# Mutating a nanobody against a DUF5615 domain-containing protein

The nanobody covers a helical stretch and adjoining loops on its target, a DUF5615 domain-containing protein from Ekhidna. This surface mixes small hydrophobic side chains with polar and charged ones. All structures and binding outcomes here come from computer models, not measurements.

Target sequence: MTKCFLKVKFIIDENISPQVAVIFRSHGLHAYHINEMKSNKKQRVKDDQLRSLTIHKGYIIVTKDDDFVKSFVSRKIPEKLIFVYGLEQKESLLTRMEEVIPDLTPLLEKHDFIEINAHEVRFPFAD

Starting nanobody: QVQLVESGGGLVQAGGSLRLSCAASGSISSIKAMGWYRQAPGKQRELVAVIRSDGTTNYADSVEGRSTISSDNAKNTVYLQLSSLKPEDTAVYYCNAYARLRGANTPLYEYWGQGTQVTVSS

The two are predicted to dock like this:
Amino acid sequence: MTKCFLKVKFIIDENISPQVAVIFRSHGLHAYHINEMKSNKKQRVKDDQLRSLTIHKGYIIVTKDDDFVKSFVSRKIPEKLIFVYGLEQKESLLTRMEEVIPDLTPLLEKHDFIEINAHEVRFPFAD
Amino acid sequence: QVQLVESGGGLVQAGGSLRLSCAASGSISSIKAMGWYRQAPGKQRELVAVIRSDGTTNYADSVEGRSTISSDNAKNTVYLQLSSLKPEDTAVYYCNAYARLRGANTPLYEYWGQGTQVTVSS
Repeated sequence: MTKCFLKVKFIIDENISPQVAVIFRSHGLHAYHINEMKSNKKQRVKDDQLRSLTIHKGYIIVTKDDDFVKSFVSRKIPEKLIFVYGLEQKESLLTRMEEVIPDLTPLLEKHDFIEINAHEVRFPFAD
Repeated sequence: QVQLVESGGGLVQAGGSLRLSCAASGSISSIKAMGWYRQAPGKQRELVAVIRSDGTTNYADSVEGRSTISSDNAKNTVYLQLSSLKPEDTAVYYCNAYARLRGANTPLYEYWGQGTQVTVSS
């Protein structure tokens, strides 16, 4: 059975293990950890620069930083957001991402904001 | 340590076909996924195709319908058959593996080959 790749690109924020980007790619998703996108690996990417990428390049941000949730609600930036919380241990995070990733593409066609924790995938702004 | 060795690249006429091979060797306990990426000059490396240990496959839109990824798990080898080749398929093709090394509680890591050039002439 053959599946087409989703065209959208994911950026895994600094506060999430770079191995999440590897897991995304192993499932056929176009994903980068922010550290893979830096020309200078010591350079920090500010939140406004990351938000700008979502406007101009169509990236979806995956983050644990609830400031992105606040800016999504108030400014619709980023335009699509995956917020991860309650997954503080690396092994739990990686296992959970493996579980959820097969469902992400169809969910992102319907939802601009997805929350992921250890137990559920939530859609706080679904109609 | 893991080594990935690509082969099968070269110069081909538009409309032709190539079969790329990549063999993984080293102290590997399991391979979760193997795949192919490509990078044209001045462009970012992009995923072309991936096959997971459960047999699931995914393809980039640009090669959908004219490529087949397969594996020989006994040899830790992945193959990419490309057909109906176009000049825009010209790139360095990299083998990739997401794998666990032997040992107690070893993590999964991503490994890359050195790449093999594919050039499609019109």

Numbering is sequential along each chain, rather than by an antibody scheme. Initially, the binder's CDR1 and CDR2 loops meet target Ser26, His27 and Gly28, while CDR3 lies against Gln19, Val22, Ile23 and Arg25. Each step mutates the running best, beginning with the starting nanobody.

## Step 1: positions 52 and 108

Following mutation of arginine 52 to aspartate and leucine 108 to alanine, the target is predicted to be bound far worse. In CDR2, Arg52 hydrogen-bonds to target Ser26 and His27 and forms a salt bridge with Glu98, which aspartate would likely repel. In CDR3, Leu108 makes a backbone hydrogen bond to target Gln19. The variant has no reliable pose, so its contacts are unknown.

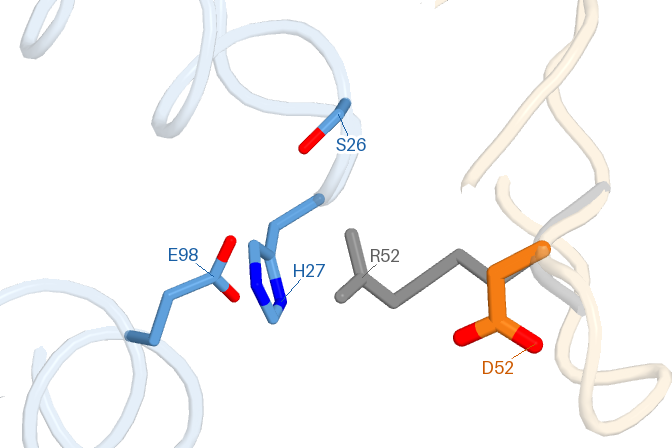
Arginine 52 to aspartate, overlaid on the earlier pose near target Ser26, His27 and Glu98, with the old side chain gray, the new one orange and target residues blue. Only one of the repeated predictions is pictured each time, with dashes for its possible hydrogen bonds; the discussion ignores those that don't recur across predictions.

## Step 2: positions 50 and 98

Mutating valine 50 to glutamine and tyrosine 98 to lysine is computed to be highly unfavorable for binding. Val50 in CDR2 rests against target Ser26, while Tyr98 in CDR3 covers Val22 and Ile23 and hydrogen-bonds to Gln19. Flexible, polar replacements may fit these surfaces poorly, though no dependable pose emerges.

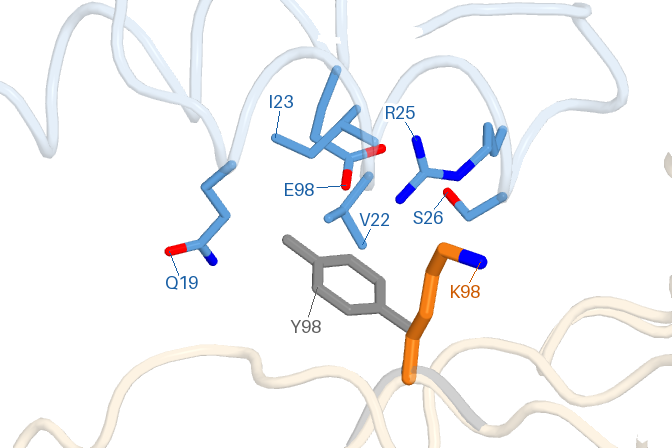
Tyrosine 98 to lysine, overlaid on the earlier pose near target Gln19, Val22 and Ile23.

## Step 3: positions 52 and 57

Changing arginine 52 to histidine and threonine 57 to leucine is expected to weaken the complex greatly. Thr57 in CDR2 has no persistent target contact, so suspicion falls on position 52. Histidine, shorter and mostly neutral, probably cannot reproduce the salt bridge to target Glu98. The variant's placement is uncertain.

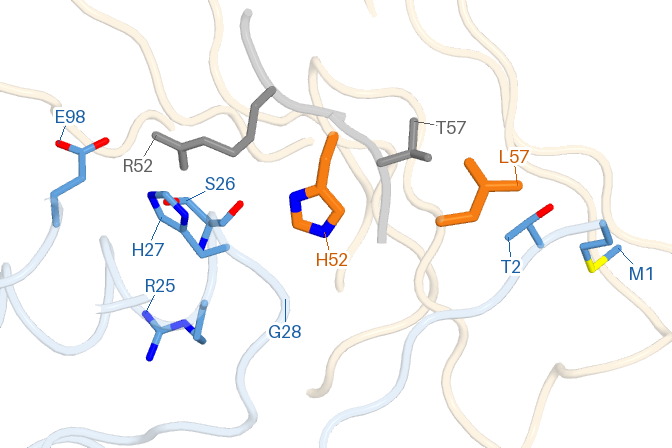
Arginine 52 to histidine and threonine 57 to leucine, with target Ser26, His27 and Glu98.

## Step 4: positions 33 and 52

The binder acquires alanine 33 to aspartate and arginine 52 to glycine, and its predicted affinity falls steeply. Ala33 in CDR1 sits against target Ser26, where a charge may be costly to bury. Glycine removes the entire side chain that reaches target His27 and Glu98. Again, the model cannot place the binder reliably.

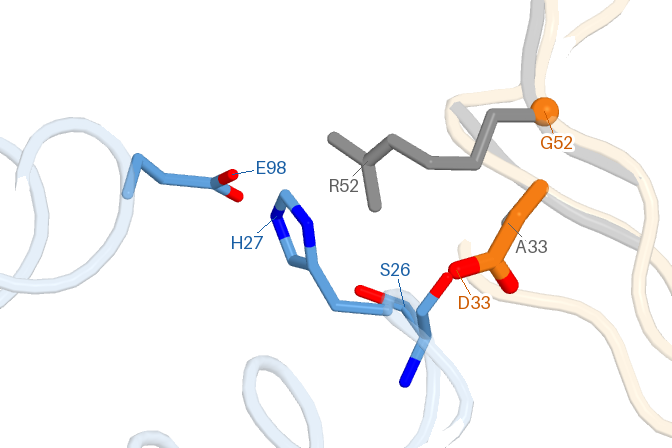
Arginine 52 to glycine and alanine 33 to aspartate, overlaid on the earlier pose near target Ser26, His27 and Glu98.

## Step 5: positions 57, 59 and 108

With threonine 57 to serine, tyrosine 59 to phenylalanine and leucine 108 to asparagine in place, modeled engagement is far worse. Neither CDR2 residue touches the target consistently, and asparagine could in principle keep Leu108's backbone bond to target Gln19. The old contacts do not explain the loss, and no trustworthy pose supplies new ones.

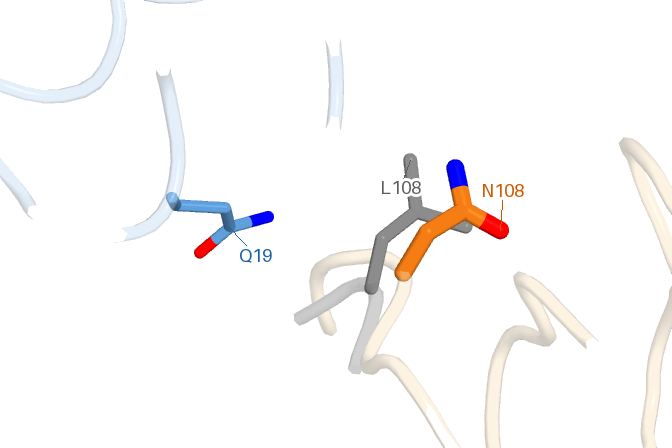
Leucine 108 to asparagine, overlaid on the earlier pose near target Gln19.

## Step 6: positions 32, 33 and 98

Lysine 32 to arginine, alanine 33 to isoleucine and tyrosine 98 to glutamate: predicted binding deteriorates sharply. Lys32 in CDR1 only grazes target Glu98. Isoleucine may crowd target Ser26, and glutamate puts a charge where a ring covered target Val22 and Ile23. The pose is too uncertain to test either idea.

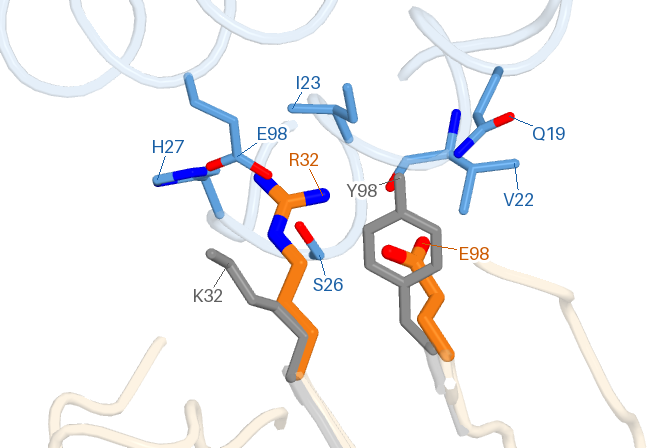
Tyrosine 98 to glutamate and lysine 32 to arginine, overlaid on the earlier pose near target Val22, Ile23 and Glu98.

## Step 7: positions 58, 98 and 110

Following asparagine 58 to tryptophan, tyrosine 98 to methionine and glutamate 110 to phenylalanine, the target is expected to be bound far worse. Asn58 in CDR2 lies against target Gly28, where tryptophan may be too bulky. CDR3 gives up both the Tyr98 ring and the charge that pairs Glu110 with target Arg25. No credible pose results.

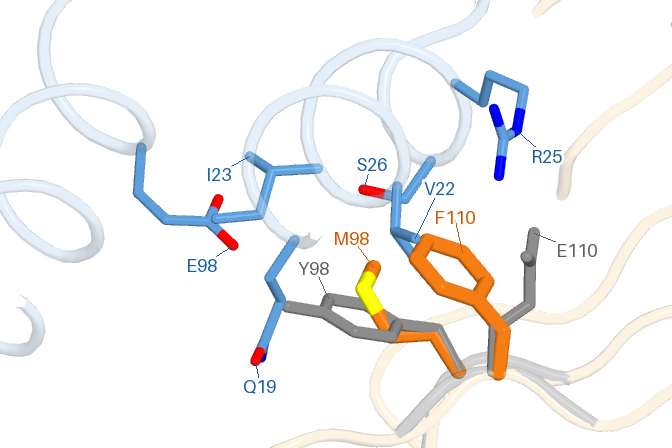
Glutamate 110 to phenylalanine and tyrosine 98 to methionine, overlaid on the earlier pose near target Val22, Ile23 and Arg25.

## Step 8: positions 59, 108 and 110

The combination of tyrosine 59 to serine, leucine 108 to isoleucine and glutamate 110 to leucine is predicted to be highly unfavorable. Leucine might preserve Glu110's packing on target Val22, but cannot form its salt bridge with Arg25. Isoleucine branches close to the backbone, which could disturb the bond to target Gln19. The pose is unresolved, and the starting nanobody remains the running best.

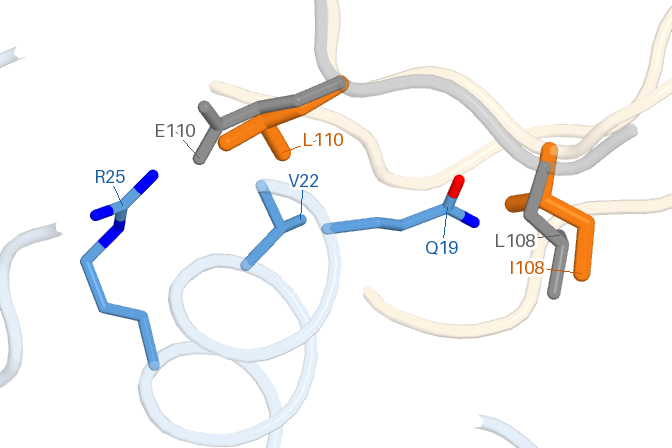
Glutamate 110 to leucine and leucine 108 to isoleucine, overlaid on the earlier pose near target Gln19, Val22 and Arg25.

## Step 9: positions 98, 106 and 107

Mutating tyrosine 98 to histidine, threonine 106 to isoleucine and proline 107 to glutamate is expected to strengthen the complex. Two CDR3 positions that lacked stable contacts now reach another helical stretch of the target. Ile106 packs against Glu91 and Leu94, while Glu107 forms a salt bridge with Lys90 and touches Gln19.

The smaller His98 ring lies against target Arg25 and Ser26, giving up tyrosine's contacts, and binder Leu108 gains contact with Ile23. The broader interface plausibly explains the gain, though no single mutation can be credited. All three are carried forward.

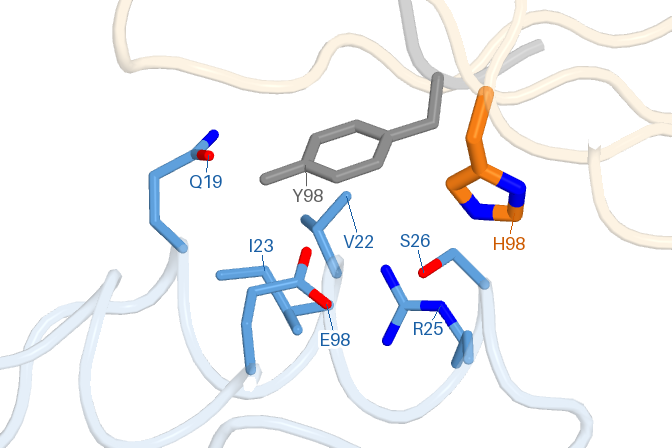
Tyrosine 98 to histidine, with target Gln19, Val22, Ile23, Arg25 and Ser26.

## Step 10: positions 107 and 108

The binder receives glutamate 107 to glutamine and leucine 108 to glutamine, and its computed affinity falls below that of the running best. The salt bridge to target Lys90 becomes a hydrogen bond. Gln108 keeps the backbone bond to target Gln19 and adds a hydrogen bond to Glu98, but loses leucine's packing on Val22 and Ile23. Binder His98 picks up contact with Val22, apparently too little compensation.

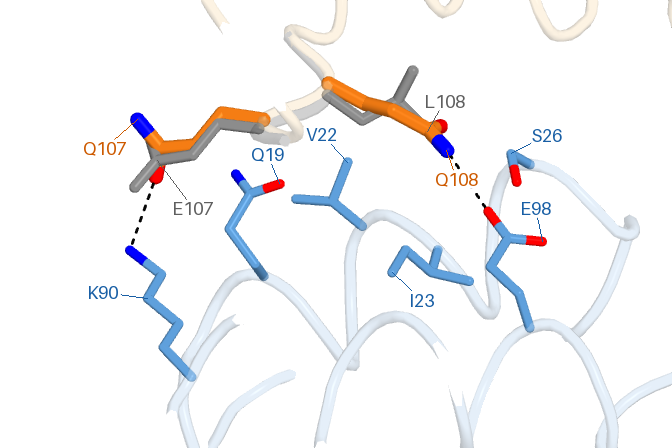
Leucine 108 to glutamine and glutamate 107 to glutamine, with target Gln19, Val22, Ile23, Lys90 and Glu98.

## Step 11: positions 99 and 107

With alanine 99 to valine and glutamate 107 to proline in place, predicted engagement is far worse than by the running best. Position 99 in CDR3 has no lasting target contact either way, while the restored proline loses target Gln19 and Lys90. The pose shifts, and binder Arg52 loses its salt bridge with target Glu98, which pairs with binder Lys32 instead. Either mutation could be reshaping the loop.

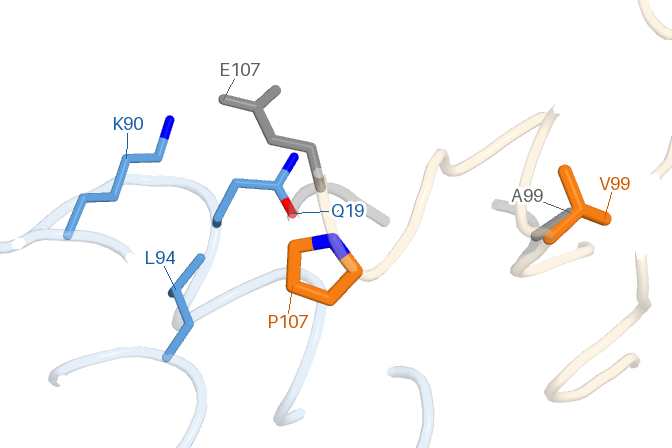
Glutamate 107 to proline and alanine 99 to valine, with target Gln19, Lys90 and Leu94.

## Step 12: positions 58 and 110

Asparagine 58 to lysine and glutamate 110 to aspartate: modeled binding deteriorates greatly. In the running best, Asn58 hydrogen-bonds to the backbone of target His27, and Glu110 pairs with Arg25. Aspartate keeps the charge but may be too short, while lysine may be unwelcome near the target's lysine-rich N-terminus. The variant cannot be positioned with confidence.

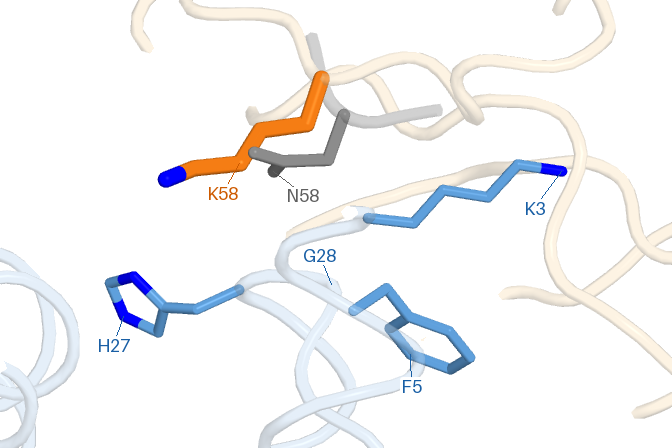
Asparagine 58 to lysine, with target Lys3, Phe5, His27 and Gly28.

## Step 13: positions 59 and 107

Following tyrosine 59 to glutamine and glutamate 107 to arginine, the target is predicted to be bound about as well as by the running best. Arg107 makes no steady contact, consistent with repulsion from target Lys90. In a shifted pose, Gln59 forms a backbone-to-backbone hydrogen bond with target Cys4. Binder Lys32 bonds to target Ser26 and His27 as Arg52 loses its bonds to Ser26. These gains may offset the lost salt bridge, but neither mutation is kept.

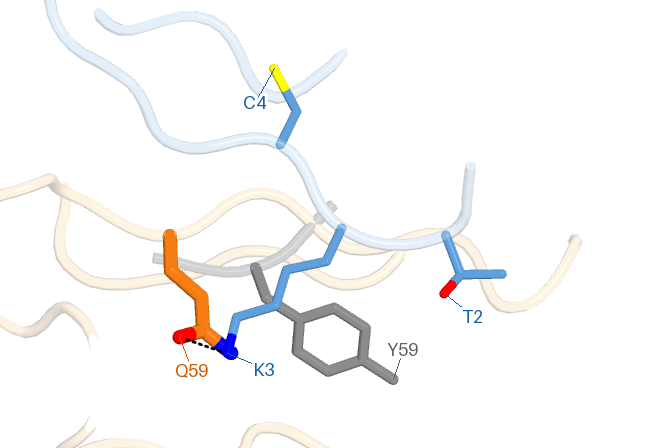
Tyrosine 59 to glutamine, with target Thr2, Lys3 and Cys4.

## Step 14: positions 33 and 52

Mutating alanine 33 to methionine and arginine 52 to tyrosine is computed to be roughly neutral for binding. The binder adopts a different pose, in which Met33 touches target His30 rather than Ser26. Tyr52 packs against target Arg25 and Tyr32 and hydrogen-bonds to His30. This suggests an alternative binding mode rather than a substitute for arginine at its original site. The running best is unchanged.

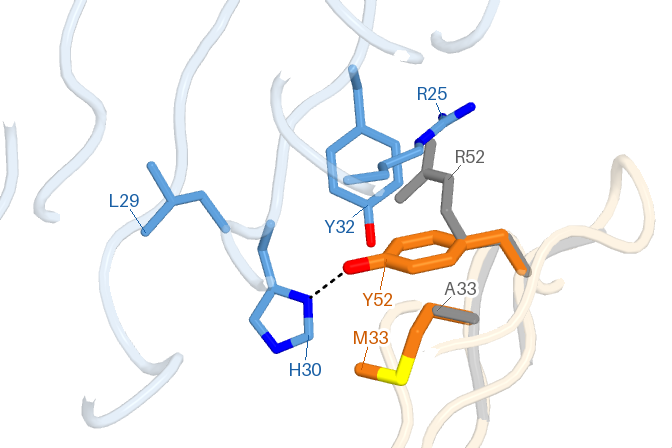
Arginine 52 to tyrosine and alanine 33 to methionine, with the old binder overlaid on the new pose near target Arg25, His30 and Tyr32.

## Step 15: positions 58 and 105

Changing asparagine 58 to isoleucine and asparagine 105 to glycine is expected to strengthen the complex. Ile58 trades the hydrogen bond to the backbone of target His27 for hydrophobic packing on Leu6. Position 105 in CDR3 has no steady contact before or after, although glycine could relax the loop. Their contributions cannot be separated, and both are kept.

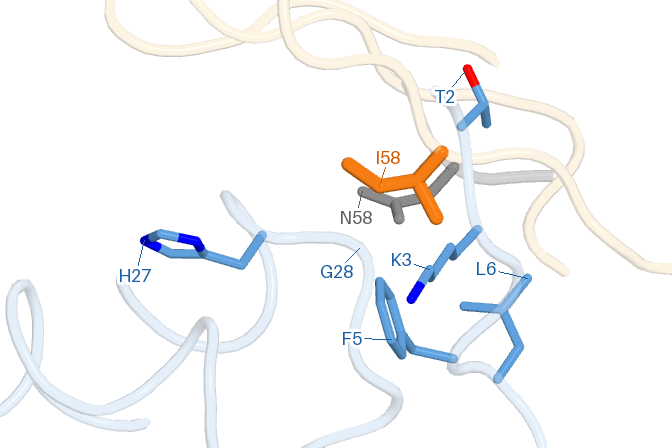
Asparagine 58 to isoleucine, with target Phe5, Leu6, His27 and Gly28.

## The best design and what the target favors

The best design comes from step 15 and carries Ile58, His98, Gly105, Ile106 and Glu107. It is predicted to bind far better than the starting nanobody, with moderate confidence in the modeled interface.

Final nanobody: QVQLVESGGGLVQAGGSLRLSCAASGSISSIKAMGWYRQAPGKQRELVAVIRSDGTTIYADSVEGRSTISSDNAKNTVYLQLSSLKPEDTAVYYCNAHARLRGAGIELYEYWGQGTQVTVSS

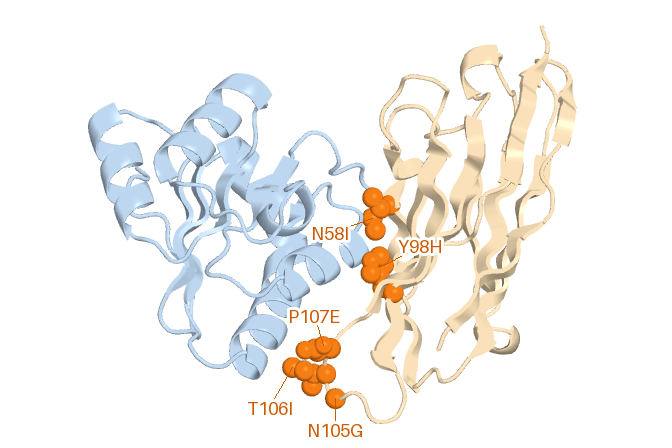
The whole final complex, with the target pale blue, the binder pale orange and side chains that differ from the start as orange spheres.

The predictions favor complementary charges with enough reach: binder Arg52 for target Glu98, Glu110 for Arg25 and Glu107 for Lys90, with framework Asp61 meeting Lys7. They also favor aliphatic side chains on the hydrophobic patches: binder Leu108 on target Val22 and Ile23, Ile106 on Leu94, and Ile58 with framework Leu47 on Leu6. Beside target Ser26, this pose suits a small residue at binder position 33 and a compact ring at 98.

The predictions argue against shortening or neutralizing Glu110, replacing Leu108, putting charged or flexible chains at 98, and using tryptophan or lysine at 58. Variants lacking Arg52 or Glu107 match the running best only when the pose changes. Because every step combines mutations, these preferences are inferences rather than isolated effects.